Shaping a minibinder against ribosomal protein bS6

The target is small ribosomal subunit protein bS6 from Nitrospina sp.: MRSYQSVLIVKSDLDEAQVDRVLEKITEFLSKNNGSILKAEKWGKKRLAYRINKSRFGYYLNVYHTCESLKVPALEAAYKLYDLILKFLVIRLTDKQLELAMEHEYEVEAEEKKRSHVR

The starting design is a 90-residue minibinder: GKTYYISKKLLEEFIPLPKGPPNYEEMTPEQKEVYEEFLKEAEKRGMDIVFVKDGENVINVKPKDIMEVLWDVSDKVYKKYYGEDEEEEQ

The predicted pose of the binder on its target:
């Protein structure tokens, strides 16, 4: 069991409900490979440097997750077969790298709390 | 300044390239320009970018900061090569 980061580009013409369904499907892929989502971030619609499937835009998803290391090829095959995913990259993280990635969320919450108390 | 470690493979996958991961000599003119402008813009913003081999200890813990630079640069270069107003396609 290891920690990973999956960066995915999906079709850009999806509404928010459809993006949520893509995340549910990714969760299903992970479950079949003894993994789970730790944190999911929607980076949003971005202009690409060239067209993918006639589109100049892609919707970026960033997912921190676990997965059995021997099952990563099966996870990548599932991503490749899912037609809403245009491109992906799976990056293995050390425990320290994962810890640092999770700190960003904490800092955002602290800033919001500070603003509330100023009043 | 922050130091950001990025593999060449990670950079190539984040720029959707038409023919897979190229080396620099095989890049199209716009791909070369995106790569060069990315390095210039990162330096301008005080980012220290270090390229590492795949499988080394790479700390890519906040890739969104790097991606924001890449997206800004890609938009500028794309407009230069193809004009300001390219309609979104379906």
């Amino acid at each position: 069991m290891r920690s990973y980061q999956s960066v995915l580009i999906v079709k850009s013409d999806l509404d928010e409900a459809q993006v949520d369904r893509v995340l549910e499907k990714i969760t299903e892929f992970l479950s079949k490979n003894n993994g789970s989502i730790l944190k999911a971030e929607k980076w949003g619609k971005k202009r690409l440097a060239y067209r993918i499937n006639k589109s100049r835009f892609g919707y970026y998803l960033n997912v921190y997750h676990t997965c059995e290391s021997l099952k990563v090829p099966a996870l990548e095959a599932a991503y490749k077969l899912y037609d809403l995913i245009l491109k992906f990259l799976v990056i293995r993280l050390t425990d320290k790298q994962l810890e640092l990635a999770m700190e960003h969320e904490y800092e955002v919450e602290a800033e919001e709390k500070k603003r509330s108390h100023v009043r | 300044g922050k130091t950001y470690y990025i593999s060449k493979k990670l950079l190539e996958e984040f720029i959707p390239l038409p023919k897979g991961p190229p080396n620099y000599e095989e890049m199209t003119p716009e791909q070369k320009e995106v790569y060069e402008e990315f390095l210039k813009e990162a330096e301008k913003r005080g980012m220290d970018i270090v390229f590492v081999k795949d499988g080394e200890n790479v700390i890519n813990v906040k890739p969104k900061d790097i991606m924001e630079v890449l997206w800004d640069v890609s938009d500028k270069v794309y407009k230069k090569y193809y004009g300001e107003d390219e309609e979104e396609e379906q």

The site spans the target's strands, which offer hydrophobic Val7, Ile9, Leu89 and Ile91 and aromatic Trp43 and Tyr60, and a neighbouring stretch carrying Arg47, Ala49, Tyr50 and Arg56. The binder starts with its first helix against target Val7 and Leu89, and its third against target Trp43, Tyr60 and Arg47.

All structures and binding changes here are computed predictions, not measurements. Each step mutates the working design, the best so far, and only improvements carry forward.

Problem: Is L17M/E89V favourable or unfavourable for binding?

Solution: Neither; it is predicted to be about neutral. Of these binder loop residues, Leu17 has no stable contact and Glu89 only grazes target Lys54. The variant cannot be placed reliably, so its contacts are unknown.

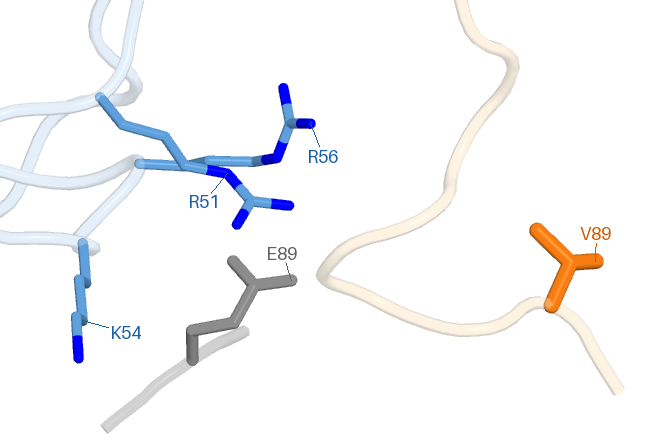
E89V overlaid on the earlier pose near target Arg51, Lys54 and Arg56, with the old side chain gray, the new one orange and target residues blue. Dashes in these pictures mark polar contacts in a single prediction; the text goes by what most predictions agree on, which may be fewer bonds.

Problem: Which binds more tightly, the I59L/P63A variant or the working design?

Solution: Neither; they look equivalent in the model. Binder loop residue Ile59 brushes target Gln97 and Leu100, while Pro63, in the third helix, skims target Gln5, Trp43 and Tyr64. The variant's pose is too uncertain to interpret.

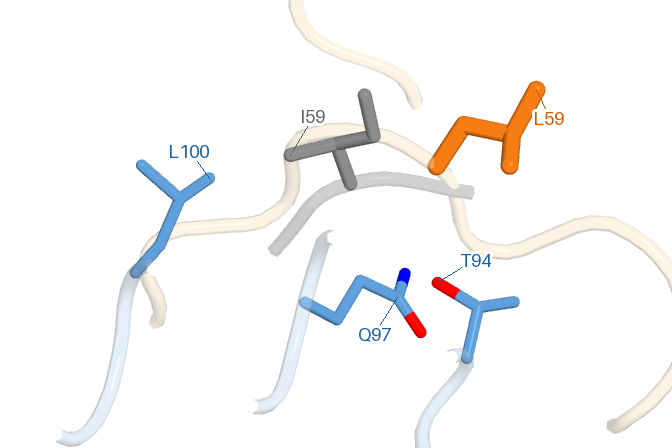
I59L beside target Thr94, Gln97 and Leu100.

Problem: How should P63I rank against the working design?

Solution: Far above it in predicted binding, so it is kept. Where proline only skimmed the surface, binder Ile63 packs against target Ile91, and a larger hydrophobic side chain plausibly reaches what proline and alanine cannot. The binder shifts and gives up some packing elsewhere, while its Tyr78 gains packing and a hydrogen bond at target Ala49.

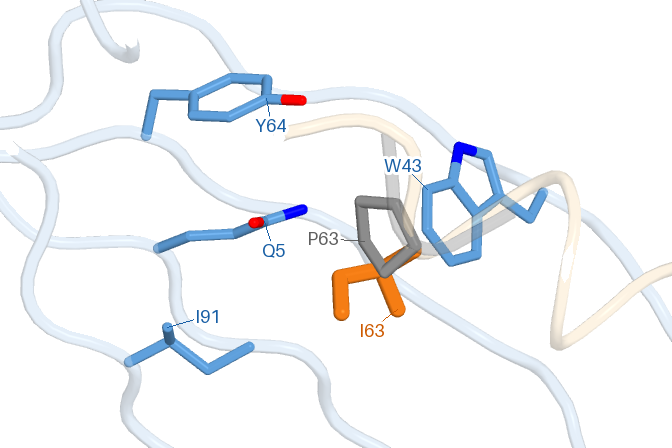
P63I among target Gln5, Trp43, Tyr64 and Ile91.

Problem: With T3Y/F14R, is binding tightened or loosened?

Solution: Loosened, the model suggests. Phe14, in the binder's first helix, rests on target Val7, Ile9, Tyr60 and Leu89; arginine leaves that patch and merely grazes target Glu76, Lys87 and Phe88. A charge probably suits this greasy surface poorly. Binder strand position 3 makes no lasting contact either way.

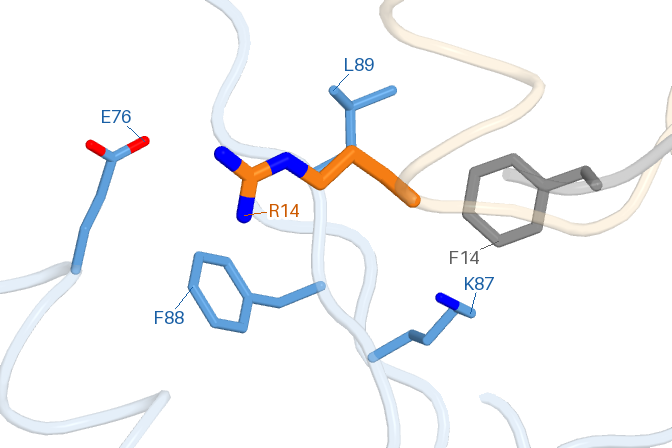
F14R near target Glu76, Lys87, Phe88 and Leu89, with the old binder overlaid on the new pose.

Problem: Is E13Y/L70Y worth pursuing for binding?

Solution: No, it is predicted to bind worse. Binder Glu13 makes a backbone hydrogen bond to target Tyr50, whereas Tyr13 lies against target Phe88 and Leu89. In the third helix, Tyr70 keeps leucine's packing on target Ala49 and adds a hydrogen bond. The shifted binder loses other contacts with target Tyr50 and Arg56, which may outweigh these gains.

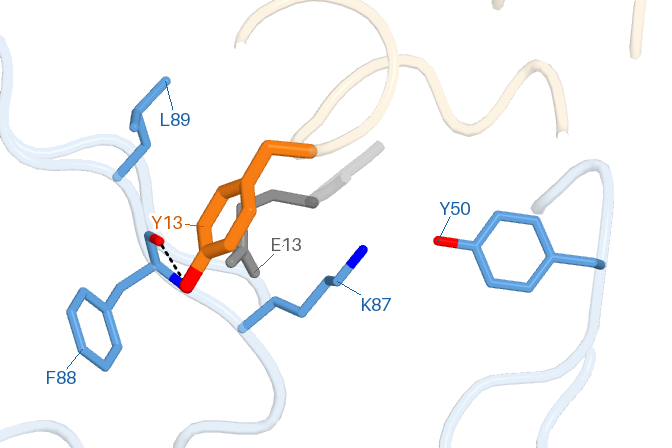
E13Y with target Tyr50, Lys87, Phe88 and Leu89.

Problem: Say Y82Q goes into the binder. Gain, loss, or no real change?

Solution: A predicted loss. Tyr82, late in the binder's third helix, lies against target Arg56, while glutamine finds no steady partner and the pose moves. An aromatic ring offers arginine a broad face, which glutamine probably cannot replace.

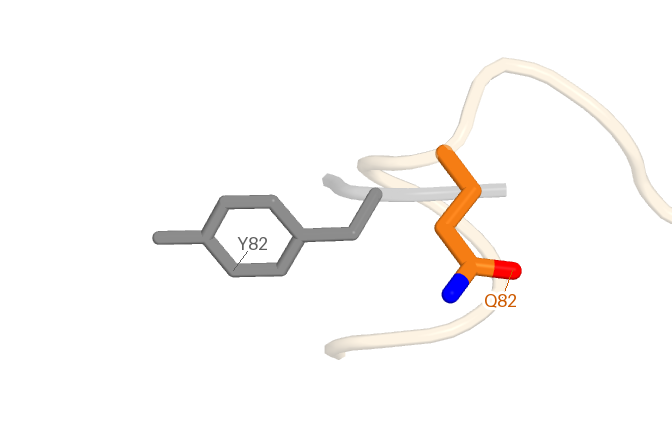
Y82Q, with the old binder overlaid on the new pose and no target residue close enough to draw.

Problem: Is K2Q/S74E favourable or unfavourable?

Solution: Strongly unfavourable for predicted binding. Ser74, in the binder's third helix, lightly touches target Arg47, Leu48 and Ala49. Glutamate presses on that alanine and the pose shifts, suggesting there is little room here. Binder loop position 2 has no stable contact before or after.

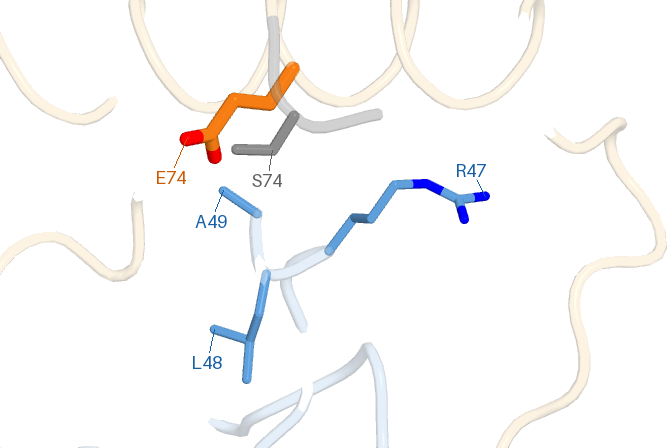
S74E beside target Arg47, Leu48 and Ala49.

Problem: Compare K62F with the working design: which binds more tightly?

Solution: The working design does, as modelled. Neither side chain at this binder loop position holds a target contact. Binder Val61 gains packing on target Ala101, but binder Glu88 loses its packing and salt bridge with target Arg56, so the cost may be indirect.

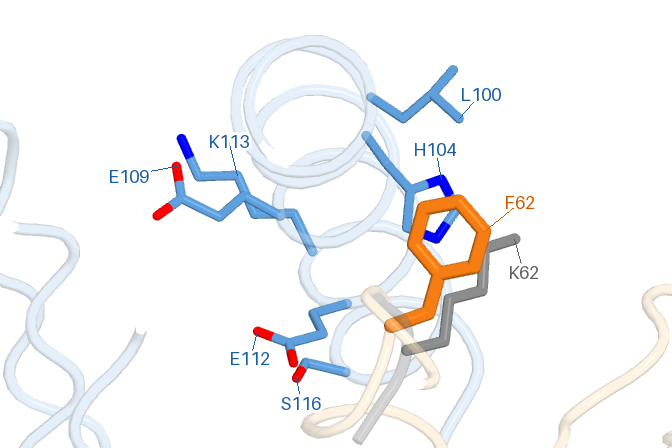
K62F near target Leu100, His104 and Glu109.

Problem: Where does I15F/D65Q rank against the working design?

Solution: Above it in predicted binding, and both mutations carry forward. Binder loop position 15 goes from no stable contact to brushing target Tyr50, while position 65 in the third helix stays unengaged. The pose adjusts so that binder Ile63 also reaches target Val7. That hydrophobic packing may help, but neither mutation can be credited alone.

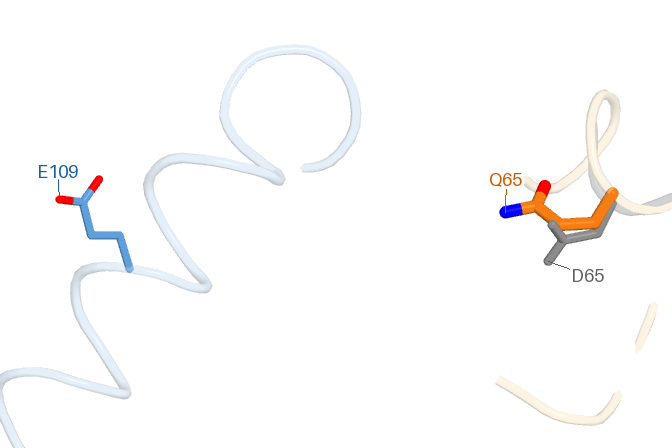
D65Q near target Glu109.

Problem: Does I59K tighten or loosen binding?

Solution: It loosens it, by the look of the prediction. Binder Ile59 packs against target Gln97, which lysine only grazes. The binder also shifts and its Ile63 loses target Val7, a possible source of the penalty.

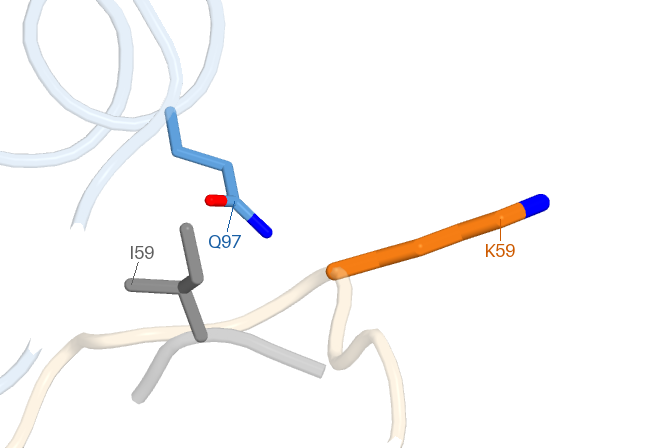
I59K near target Gln97, with the old binder overlaid on the new pose.

Problem: Is E86D worth pursuing?

Solution: Not for binding, which is predicted to stay about the same. In the binder's tail, the shorter aspartate keeps glutamate's packing against target Arg56 but loses the salt bridge to target Arg47. That bridge seems dispensable.

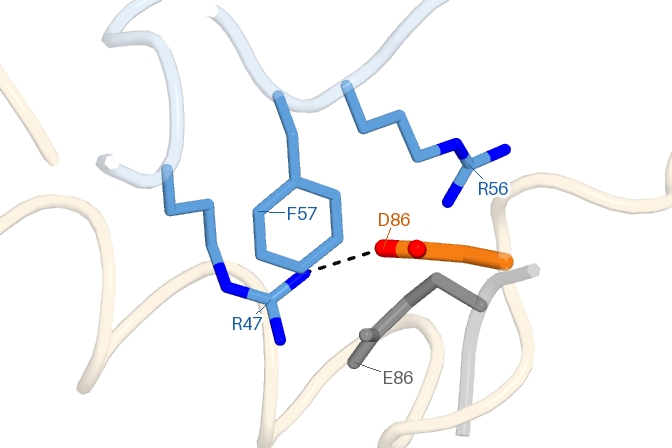
E86D with target Arg47, Arg56 and Phe57.

Problem: Suppose the binder carries E13R/F14L. Gain, loss, or no real change?

Solution: A large predicted loss. Reversing the charge at binder position 13 trades a salt bridge to target Lys87 and the backbone bond to target Tyr50 for packing on target Leu89. Binder Leu14 retains target Val7 and Leu89 and adds a backbone bond to target Tyr60, but loses target Ile9 and Phe88. Charge repulsion and reduced coverage could both contribute.

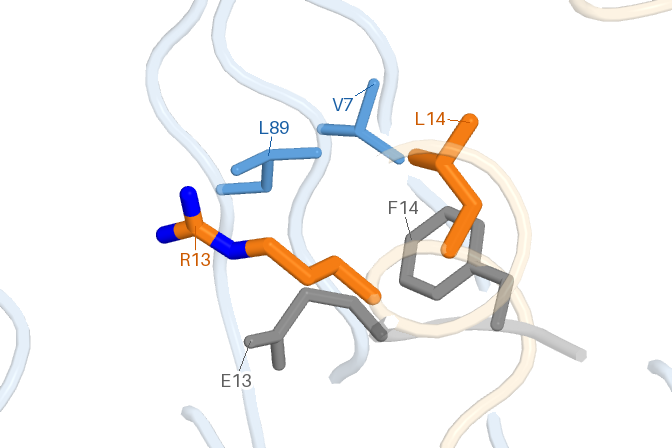
E13R/F14L near target Val7 and Leu89, with the old binder overlaid on the new pose.

Problem: Is F14N/D85S favourable or unfavourable for binding?

Solution: Very unfavourable, the model predicts. Small, polar asparagine reduces binder Phe14's broad hydrophobic packing to a glancing touch on target Ile9. Binder tail position 85 has no steady contact in either form, so the missing ring is the likelier cause.

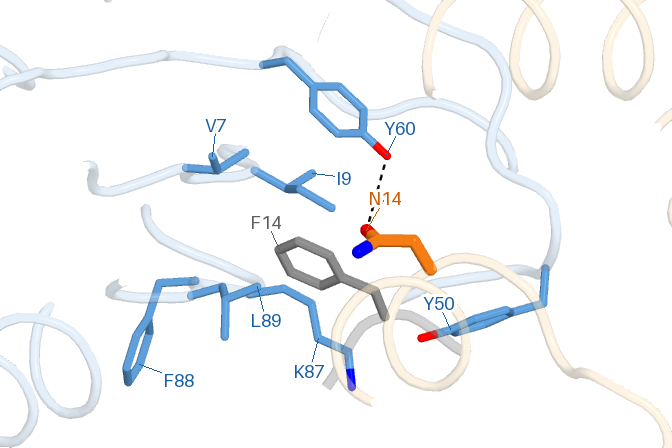
F14N facing target Val7, Ile9, Phe88 and Leu89.

Problem: Which binds more tightly, E13A/K62R or the working design?

Solution: The variant is predicted to, and it becomes the working design. Binder Ala13 gives up the salt bridge to target Lys87 but keeps the backbone bond to target Tyr50. Binder Arg62 reaches target His104 where lysine had no partner, and binder Phe14 gains target Tyr60. Either mutation could be responsible.

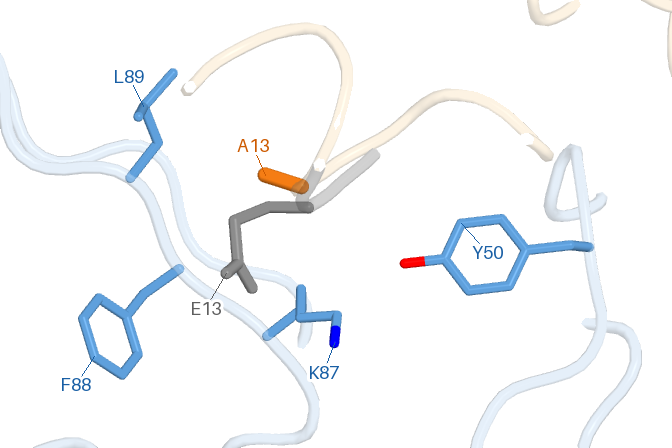
E13A with target Tyr50, Lys87, Phe88 and Leu89.

Problem: How should I59K rank against this working design?

Solution: Above it in predicted binding, so it is kept. Lysine again loses isoleucine's packing, only brushing target Gln97 and Leu100. This time, though, binder Val58 gains a backbone hydrogen bond to target Gln97, and binder Val61 and Ile63 settle onto target Leu93 and Val7. The benefit appears to come through neighbours and to depend on E13A/K62R being present.

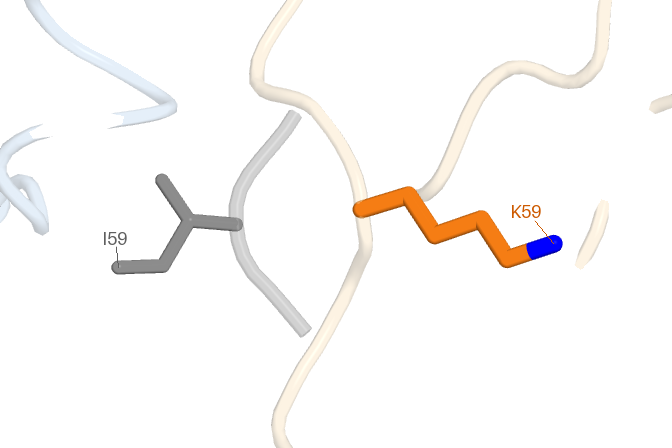
I59K, with the old binder overlaid on the new pose and no target residue within drawing range.

Problem: With K64M/L70I, is binding tightened or loosened?

Solution: Greatly loosened, according to the model. In the binder's third helix, Met64 rests on target Trp43 as lysine did, while Ile70 retains little of leucine's contact with target Ala49. Isoleucine branches near the backbone and may fit this helix poorly, but other contacts are gained, and the size of the loss is unexplained.

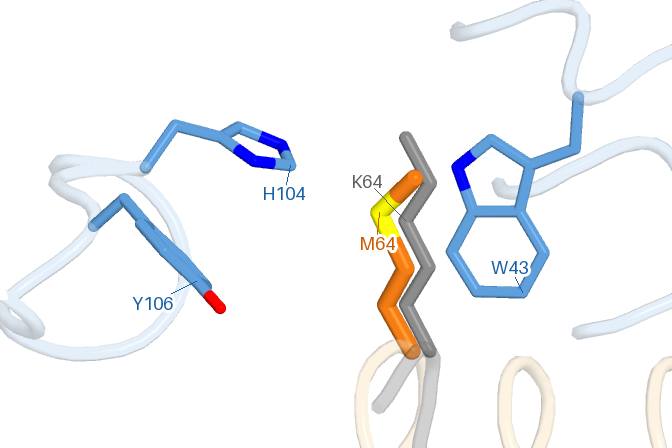
K64M beside target Trp43, His104 and Tyr106.

Problem: Is F14L alone worth pursuing?

Solution: No, it is expected to bind far worse. Binder Phe14 covers target Val7, Ile9, Tyr60 and Leu89, whereas leucine just skims target Ala49. Hydrophobicity alone seems insufficient; the ring's size and flat shape probably matter.

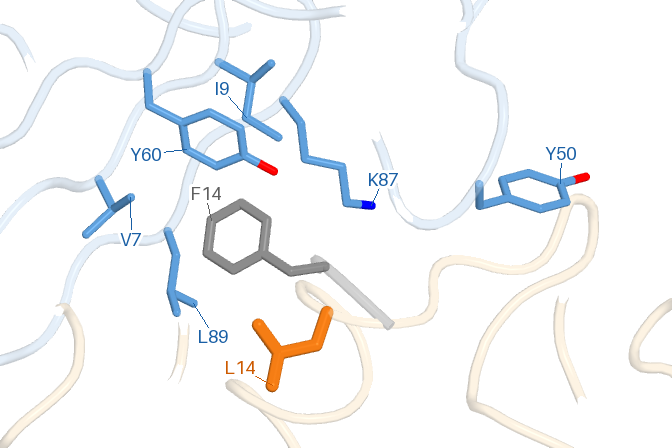
F14L with target Val7, Ile9, Tyr60 and Leu89.

Problem: Say D75P is introduced. Gain, loss, or no real change in binding?

Solution: A large computed loss. Binder Asp75 forms a salt bridge with target Arg47, which proline can only lean against. Proline probably also distorts the third helix: binder Tyr78 moves to target Arg51, losing its packing on target Arg47 and its hydrogen bond to target Ala49.

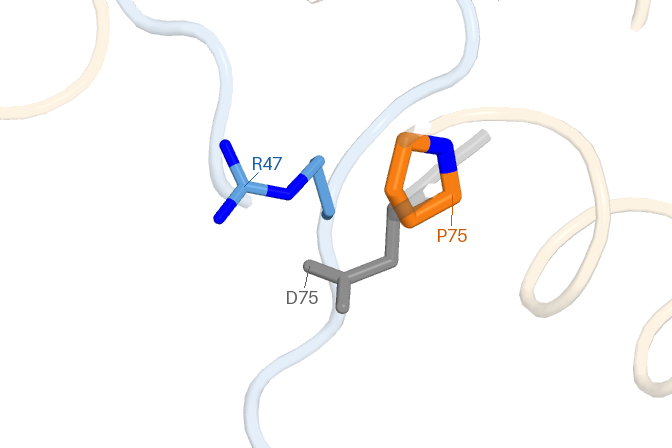
D75P beside target Arg47.

Problem: Is K9R/S74K favourable or unfavourable?

Solution: Strongly unfavourable for predicted binding. Lys9, in the binder's first helix, grazes target Leu89, and binder Ser74 sits close to target Arg47, Leu48 and Ala49. Lysine at 74 might crowd this stretch or repel the arginine, but without a reliable pose that remains a guess.

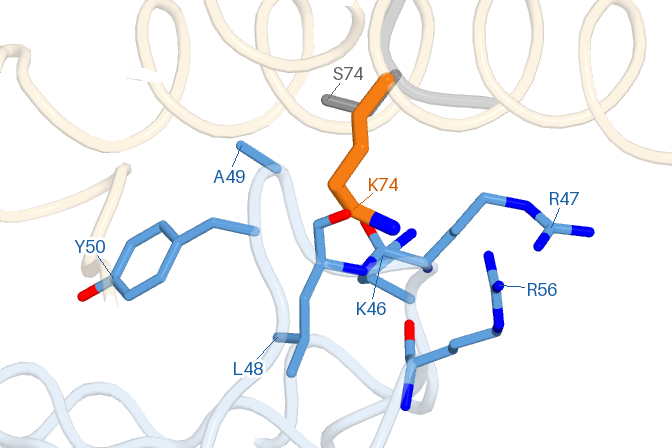
S74K overlaid on the earlier pose near target Arg47, Leu48 and Ala49.

The best design overall carries E13A/I15F/I59K/K62R/P63I/D65Q. It has a confidently modelled interface and is predicted to bind far better than the start.

Its sequence is: GKTYYISKKLLEAFFPLPKGPPNYEEMTPEQKEVYEEFLKEAEKRGMDIVFVKDGENVKNVRIKQIMEVLWDVSDKVYKKYYGEDEEEEQ

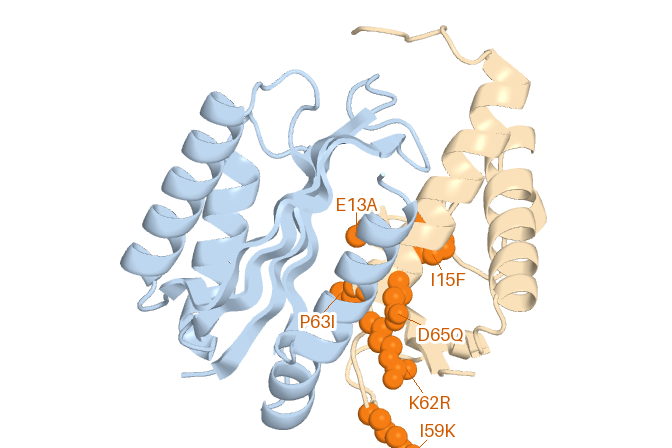
The whole final complex, with the target pale blue, the binder pale orange and side chains changed from the start as orange spheres.

The predictions favour a binder that covers the target's hydrophobic strands, with phenylalanine at binder position 14 over target Val7, Ile9, Tyr60 and Leu89, and isoleucine at 63 against target Val7 and Ile91. Binder Met67 and Trp71 cover the target's aromatic residues, though neither is varied here. Along the binder's third helix, the model favours acidic Asp75 opposite target Arg47 and aromatic Tyr82 on target Arg56, with binder Leu70 and Tyr78 meeting target Ala49.

On the binder, the predictions argue against smaller or polar residues at 14, proline at 75, glutamine at 82 and phenylalanine at 62. Paired mutations also cast doubt on replacing Leu70 or putting long, charged side chains at 74. Position 13 can make its backbone bond with just an alanine, while lysine at 59 is favoured only in the right surroundings.